The surface this nanobody covers on GrlA, a probable monothiol glutaredoxin from Legionella pneumophila, is made of helices, short stretches of strand and the loops nearby. Acidic side chains run across it, interspersed with hydrophobic ones.

The target sequence is: MLYMKGTPKMPQCGFSARAVQCIEACGVDFAYVDILANPDIRQVLPQFSDWPTFPQLYVKGELIGGSDIIAEMFQQGELEPMLRDAVAA

The starting nanobody is: QVQLVESGGGLVQAGGSLRLSCAASGSISSFDREGWYRQAPGKQRELVATILRGGTTFYADSVKGRFTISRDNAKNTVYLQMNSLKPEDTAVYYCRHVDIAGGRPESYWGQGTQVTVSS

Computed backbone of the complex, before any changes:
């Protein structure tokens, strides 16, 4: 689950756009929430997760990180196996 | 800052087991993401297993069901239990520690431990 500004087709910030690009390059389907369309989630999620910014990627119910973490995991070749393992479960 | 020392590698027959350890020392602020990677000669380094801060685990398809990653936070140590070993598991195994407490990933690698699986 990716919590982002906008949608994968129409990201509304550069950080969300980069996160979508990395995840889409893995070729694994993913669910998303546009937090601009869900202002209650936008207000609550940073306090709940102790992560102050968007995007936020969750896999198997655990927070992975934001745009910089997603990009680092993509560059290291860790992102695709993680996403595939989560879908195969 | 953070130093990682792998141990437990060696020569083992196919079908056998090994347990790798990765002891972390130094200025450890958090255990956010730890993992094992491997690299066979002439091949690219590949992910084997990852464990997250909350204990959620992920595995490469090639090792799923045979390998188990675990962590002992009191000992600052990450383990890889490798069962039903195959010759294709032969590689240098590296542990990796990722710290994201500052919002930016800081990555540390061990020197590697050789695992050789004979037929």
């Amino acid at each position: 689950m990716l919590y982002m500004k906008g949608t994968p087709k129409m990201p509304q910030c550069g950080f969300s756009a980069r996160a979508v690009q990395c995840i889409e390059a893995c070729g694994v389907d993913f669910a998303y929430v546009d937090i601009l369309a869900n202002p209650d989630i936008r207000q609550v999620l940073p306090q709940f997760s102790d992560w102050p910014t968007f995007p936020q990627l969750y896999v198997k119910g655990e927070l992975i990180g934001g745009s910089d973490i997603i990009a680092e995991m993509f560059q290291q070749g860790e992102l695709e196996p993680m996403l595939r393992d989560a879908v195969a479960a | 800052q953070v130093q990682l020392v792998e141990s437990g590698g060696g020569l083992v027959q196919a079908g056998g087991s090994l347990r790798l350890s990765c002891a972390a020392s130094g200025s450890i602020s958090s255990f956010d993401r730890e993992g094992w990677y491997r690299q066979a000669p002439g091949k690219q380094r590949e992910l084997v297993a990852t464990i997250l801060r909350g204990g959620t685990t992920f595995y490469a398809d090639s090792v799923k069901g045979r390998f188990t990653i675990s962590r002992d936070n009191a000992k600052n140590t990450v383990y890889l239990q490798m069962n039903s070993l195959k010759p294709e598991d032969t590689a240098v195994y590296y542990c990796r520690h990722v710290d994201i407490a500052g919002g930016r990933p800081e990555s540390y690698w061990g020197q590697g431990t050789q695992v050789t699986v004979s037929s």

Residues are numbered sequentially along each chain, not by an antibody scheme. All structures and effects here come from computation, not experiment.

The first design changes the binder's Tyr59 to Phe, at a CDR2 position that only grazes the target's Pro81 and Asp85. The predicted consequence for complex formation is negligible, so Tyr stays. Phe is just as peripheral, and although the binder's Lys64 now packs against Asp85, the missing hydroxyl seems to matter little.

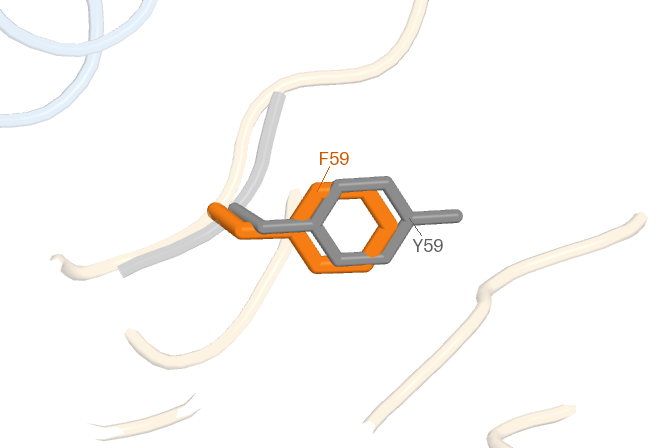
Tyr59 to Phe, with no target residue near enough to draw; in the close-ups, old side chains are gray, new ones orange and target residues blue. These views use one predicted model apiece and draw its polar contacts as dashes; some don't hold up in repeat predictions, and the text doesn't count them.

Next door, Phe58 to Arg replaces a ring that rests on the target's Val59, Lys60, Met82 and Asp85. This edit is predicted to lower affinity sharply. No reliable binding pose emerges, perhaps because a flexible, charged chain is a poor substitute for a flat ring against valine and methionine.

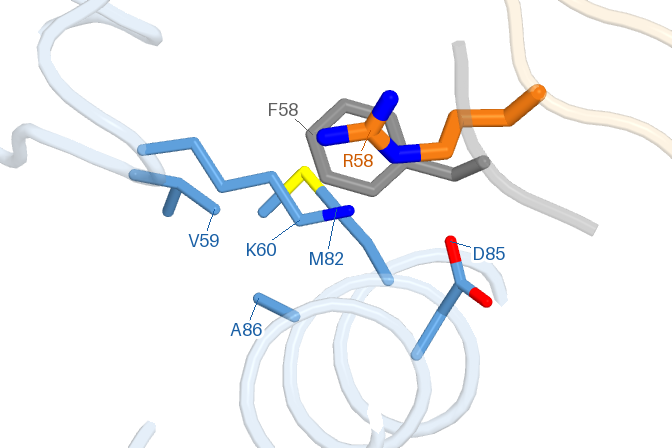
Phe58 to Arg, with the target's Val59, Lys60, Met82 and Asp85.

Phe58 to Tyr adds a hydroxyl to that same ring. This nanobody should bind less avidly than the best design so far, the model predicts. Tyr keeps the same partners, but the binder's Thr56 stops packing on the target's Glu62. The hydroxyl may fit awkwardly enough to nudge CDR2.

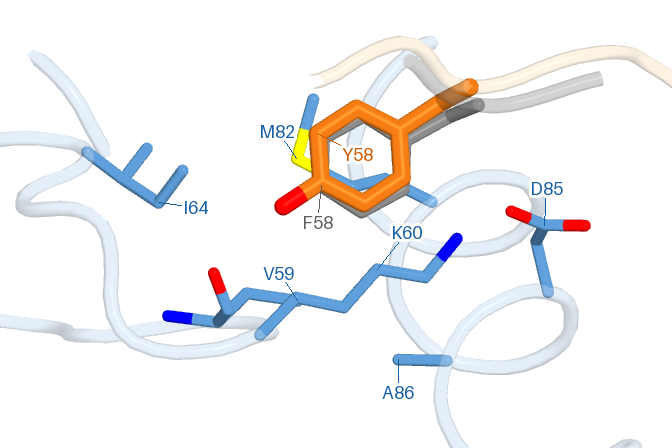
Phe58 to Tyr, with the target's Val59, Lys60, Ile64, Met82 and Asp85.

Thr57 to Asn edits a CDR2 residue whose backbone hydrogen bonds to the target's Lys60. The computed complex is about as favorable as before, and Thr is retained. The bond survives, as makes sense for a contact that does not use the side chain.

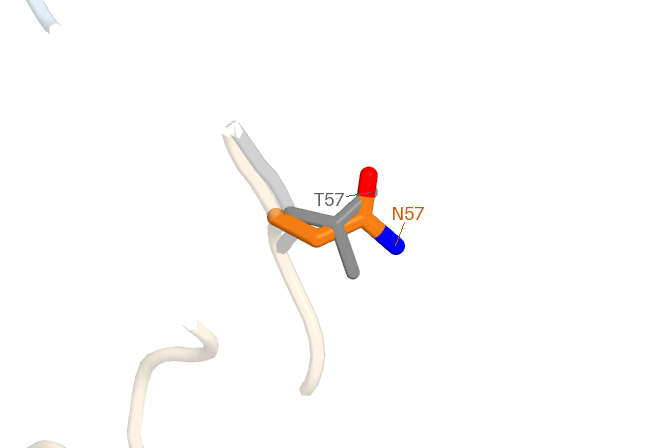
Thr57 to Asn, with no target residue near enough to draw.

In CDR3, Pro105 to Ile swaps a residue lying against the target's Ile69 and Glu72. The edit is predicted to preserve affinity and is not adopted. Ile keeps those neighbors and also reaches Asp68, so a modest aliphatic side chain apparently serves about as well as proline.

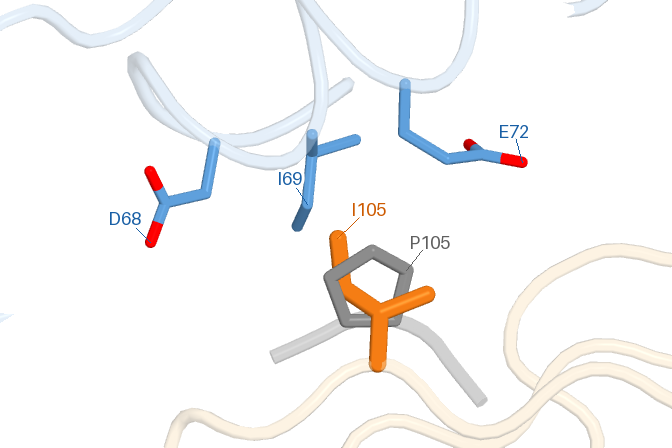
Pro105 to Ile, with the target's Asp68, Ile69 and Glu72.

Arg96 to His changes a CDR3 residue that forms salt bridges with the target's Glu72 and Glu78 and packs on Gln76. Binding is expected to be weaker than in the best design so far. Shorter and mostly uncharged, His only brushes Glu72, and the lost charge pairing is the likely cost. CDR2 loosens too: Leu52 leaves the target's Ile64, and Arg53 loses its backbone bond to Glu62.

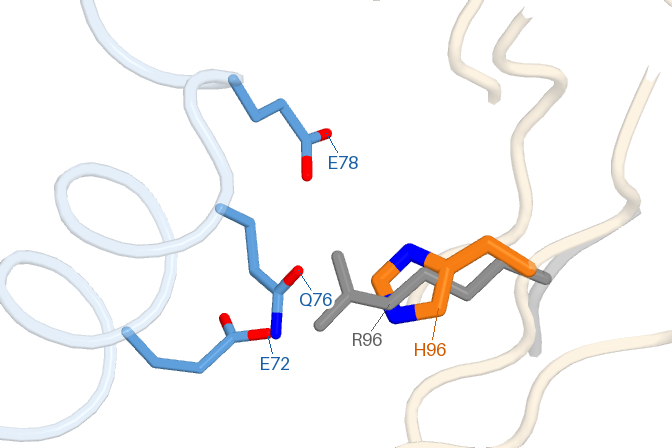
Arg96 to His, with the target's Glu72, Gln76 and Glu78.

Gly103 to Tyr puts a ring where CDR3 makes only glancing contact with the target's Trp51, Asp68 and Ile69. The prediction is a gain for complex formation, and this becomes the best design so far. Tyr packs against Trp51 and Pro52, probably covering hydrophobic surface that glycine could not reach.

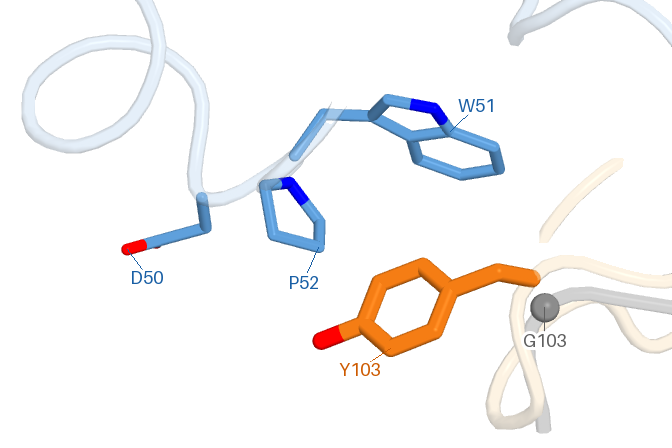
Gly103 to Tyr, with the target's Asp50, Trp51 and Pro52.

With Tyr103 in place, Thr50 to Ala removes a CDR2 hydroxyl that hydrogen bonds to the target's Glu78. Modelled affinity is about the same, so Thr remains. Ala hardly contacts Glu78, but the binder's Arg33, Tyr37 and Arg96 also engage that glutamate, which may make the bond dispensable.

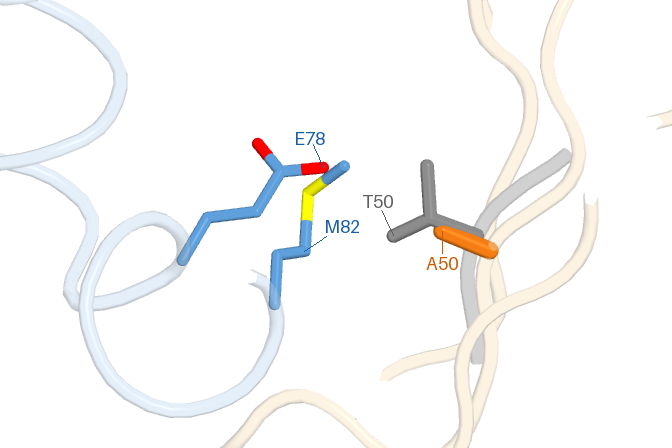
Thr50 to Ala, with the target's Glu78 and Met82.

Tyr59 to Gly strips away the binder side chain that skims the target's Pro81 and Asp85. This design is predicted to bind more avidly than the best design so far, and it takes over with Tyr103 and Gly59 together. Gly itself only grazes Pro81, but neighboring Phe58 now packs on the target's Glu78 and Pro81. Meanwhile the binder's Arg45 loses its hydrogen bond to Gln76, and Thr56 gives up its packing on Lys60 and a hydrogen bond to Glu62. Glycine's flexibility may let the Phe58 ring settle better, outweighing those losses.

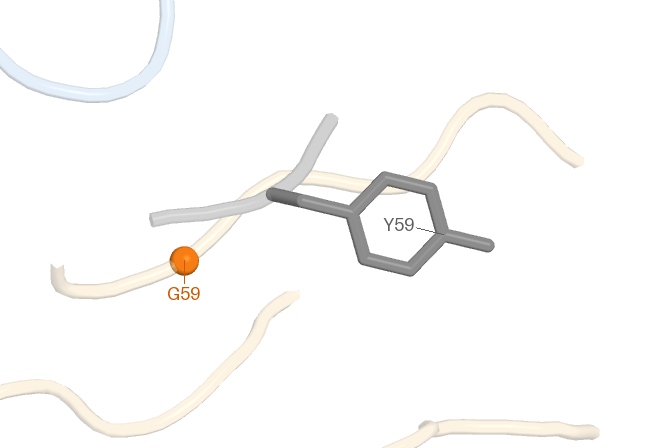
Tyr59 to Gly, with no target residue near enough to draw.

Arg104 to Phe replaces a CDR3 residue that, in the current complex, forms a salt bridge with the target's Asp68. The computed result is a large loss for complex formation. The nanobody adopts a different pose, with Phe against the target's Ala17, Arg18 and Gln21. The charge pair may have helped hold the original orientation.

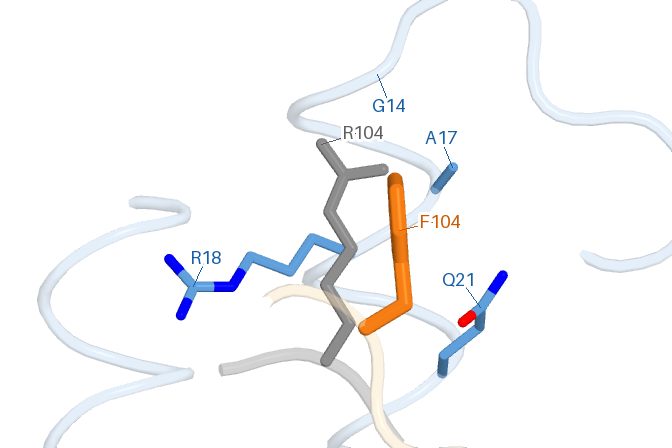
Arg104 to Phe, with the old binder laid onto the new pose and the target's Gly14, Ala17, Arg18 and Gln21.

Pro105 to Trp enlarges a binder residue that now sits on the target's Asp68, Ile69 and Glu72. The edit is predicted to be strongly affinity-lowering. Trp still meets Ile69 and Glu72, but the binder's Arg96 comes off Gln76 and its Ile100 comes off Ile69. Since Ile was tolerated here, bulk is the likely problem, with the indole displacing the rest of CDR3.

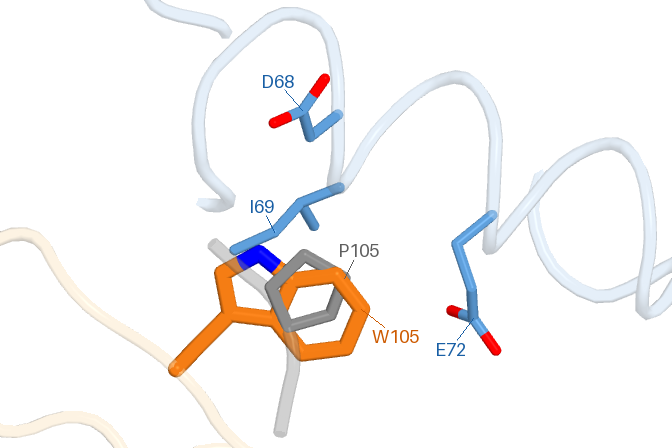
Pro105 to Trp, with the old binder laid onto the new pose and the target's Asp68, Ile69 and Glu72.

Phe58 to Leu trades the binder's ring, now lying across the target's Glu78, Pro81, Met82 and Asp85, for a branched chain. Binding is expected to be far weaker than in the best design so far. Leu reaches only Met82 and Asp85. The binder also loses the packing of Leu47 on Pro81 and of Leu52 on Glu62, along with the salt bridge from Lys64 to Asp85. Hydrophobicity alone seems insufficient without the ring's broad face.

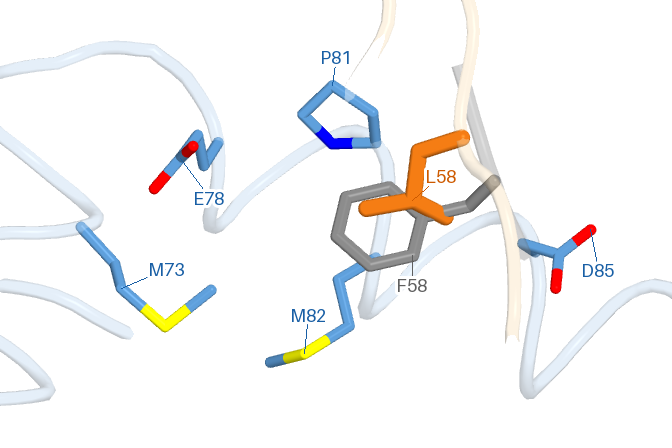
Phe58 to Leu, with the target's Met73, Glu78, Pro81, Met82 and Asp85.

Phe58 to Trp offers the same patch a larger ring. The prediction for complex formation is a loss. Trp keeps Phe's partners and adds the target's Met73, while the binder's Thr56 regains contacts with Lys60 and Glu62 and Arg53 loses its backbone bond to Glu62. The added contacts do not explain the decline, though an oversized ring may shift CDR2 unfavorably.

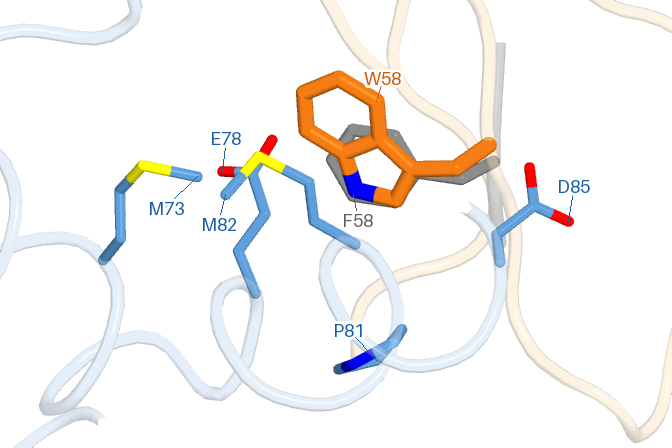
Phe58 to Trp, with the target's Met73, Glu78, Pro81, Met82 and Asp85.

Arg104 to Tyr exchanges the salt-bridge partner of the target's Asp68 for a ring with a polar tip. Predicted affinity drops steeply. The pose changes again, placing Tyr on the target's Gly14, Ala17, Arg18 and Gln21. A hydroxyl apparently cannot stand in for the charge, although either aromatic might also simply favor the other pose.

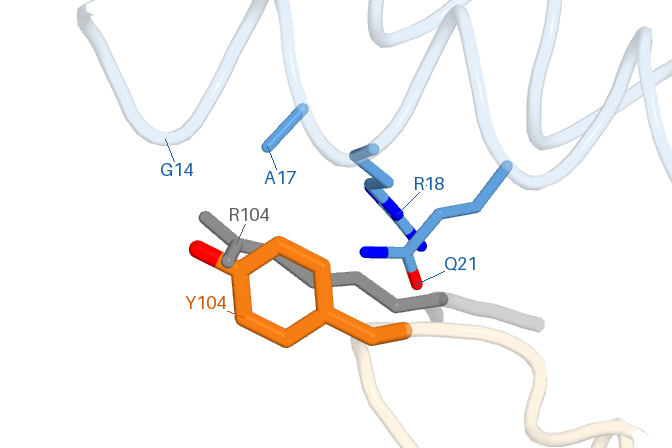
Arg104 to Tyr, with the old binder laid onto the new pose and the target's Gly14, Ala17, Arg18 and Gln21.

Arg96 to Val puts a small nonpolar side chain where the binder reaches the target's Glu72, Gln76 and Glu78. The modelled nanobody binds less avidly than the best design so far. Val makes no lasting contact, and Phe58 slips off the target's Pro81, though hydrogen bonds return from Arg45 to Gln76 and from Thr56 to Glu62. As with His, the glutamates seem to miss a long, positive partner.

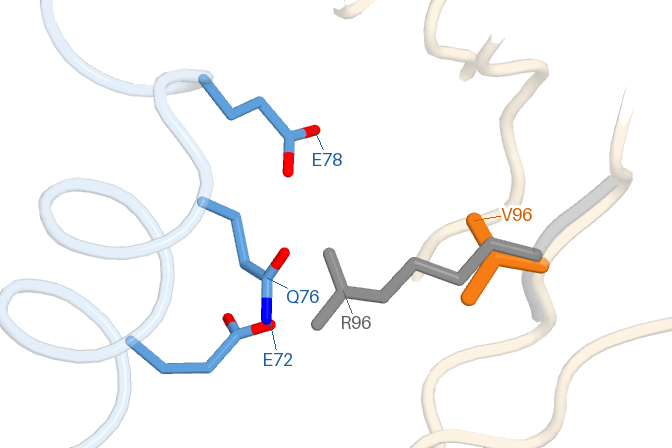
Arg96 to Val, with the target's Glu72, Gln76 and Glu78.

Phe58 to Asp places a carboxylate where the binder's ring covers the target's Glu78, Pro81, Met82 and Asp85. The predicted consequence is a heavy loss, and no trustworthy pose is found. Asp probably both forfeits the packing and repels the nearby acids.

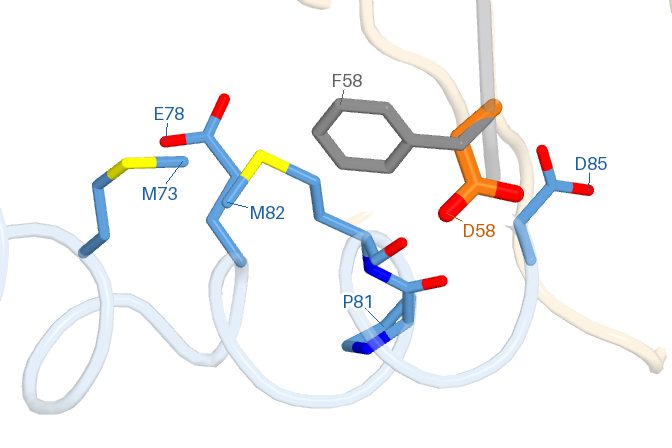
Phe58 to Asp, with the variant laid onto the earlier design's pose and the target's Met73, Glu78, Pro81, Met82 and Asp85.

Asp32 to Asn neutralizes a CDR1 residue with no stable contact on the target. The edit is predicted to enhance affinity and is kept. Asn makes no stable contact either, but the adjacent Phe31 now packs on the target's Trp51, while the binder's Lys64 loses its salt bridge to Asp85. The benefit looks indirect: CDR1 may settle differently, or one less negative charge may suit this acidic surface.

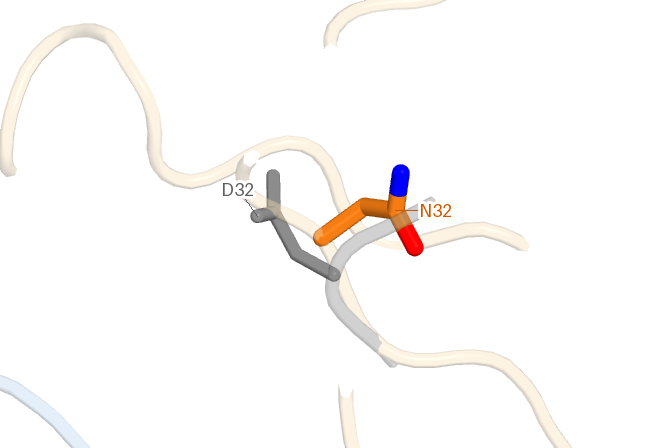
Asp32 to Asn, with no target residue near enough to draw.

The best design overall carries Gly103 to Tyr, Tyr59 to Gly and Asp32 to Asn. It is predicted to bind far better than the starting nanobody, and its interface is modelled with confidence.

Its sequence is: QVQLVESGGGLVQAGGSLRLSCAASGSISSFNREGWYRQAPGKQRELVATILRGGTTFGADSVKGRFTISRDNAKNTVYLQMNSLKPEDTAVYYCRHVDIAGYRPESYWGQGTQVTVSS

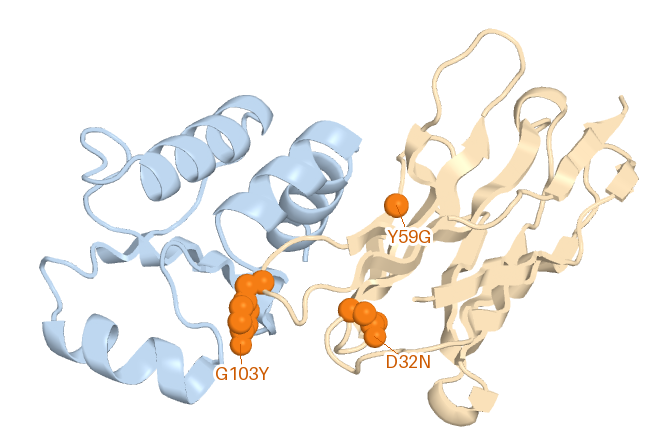
The final complex, with the target pale blue, the binder pale orange and the side chains that differ from the start as orange spheres.

The predictions favor a binder that answers this target's acids with positive charge and its hydrophobic patches with well-fitted rings. The binder's Arg33 and Arg96 pair with the target's Glu72 and Glu78, and shorter, neutral replacements for Arg96 fare worse. Position 58 wants Phe against Glu78, Pro81, Met82 and Asp85, with a flexible Gly59 beside it. Tyr103, Phe31 and Ile100 gather around the target's Trp51, while the backbone of CDR2 holds Glu62. Neutral Asn is preferred to Asp at position 32, and positions 50 and 57 tolerate the small changes tried.

The predictions argue against bulk at position 105, where Pro or Ile suffices, and against aromatics in place of Arg104, even though its salt bridge is not a steady feature of the final model. At position 58, they disfavor charged or aliphatic side chains most, and even the larger aromatics fall short of Phe.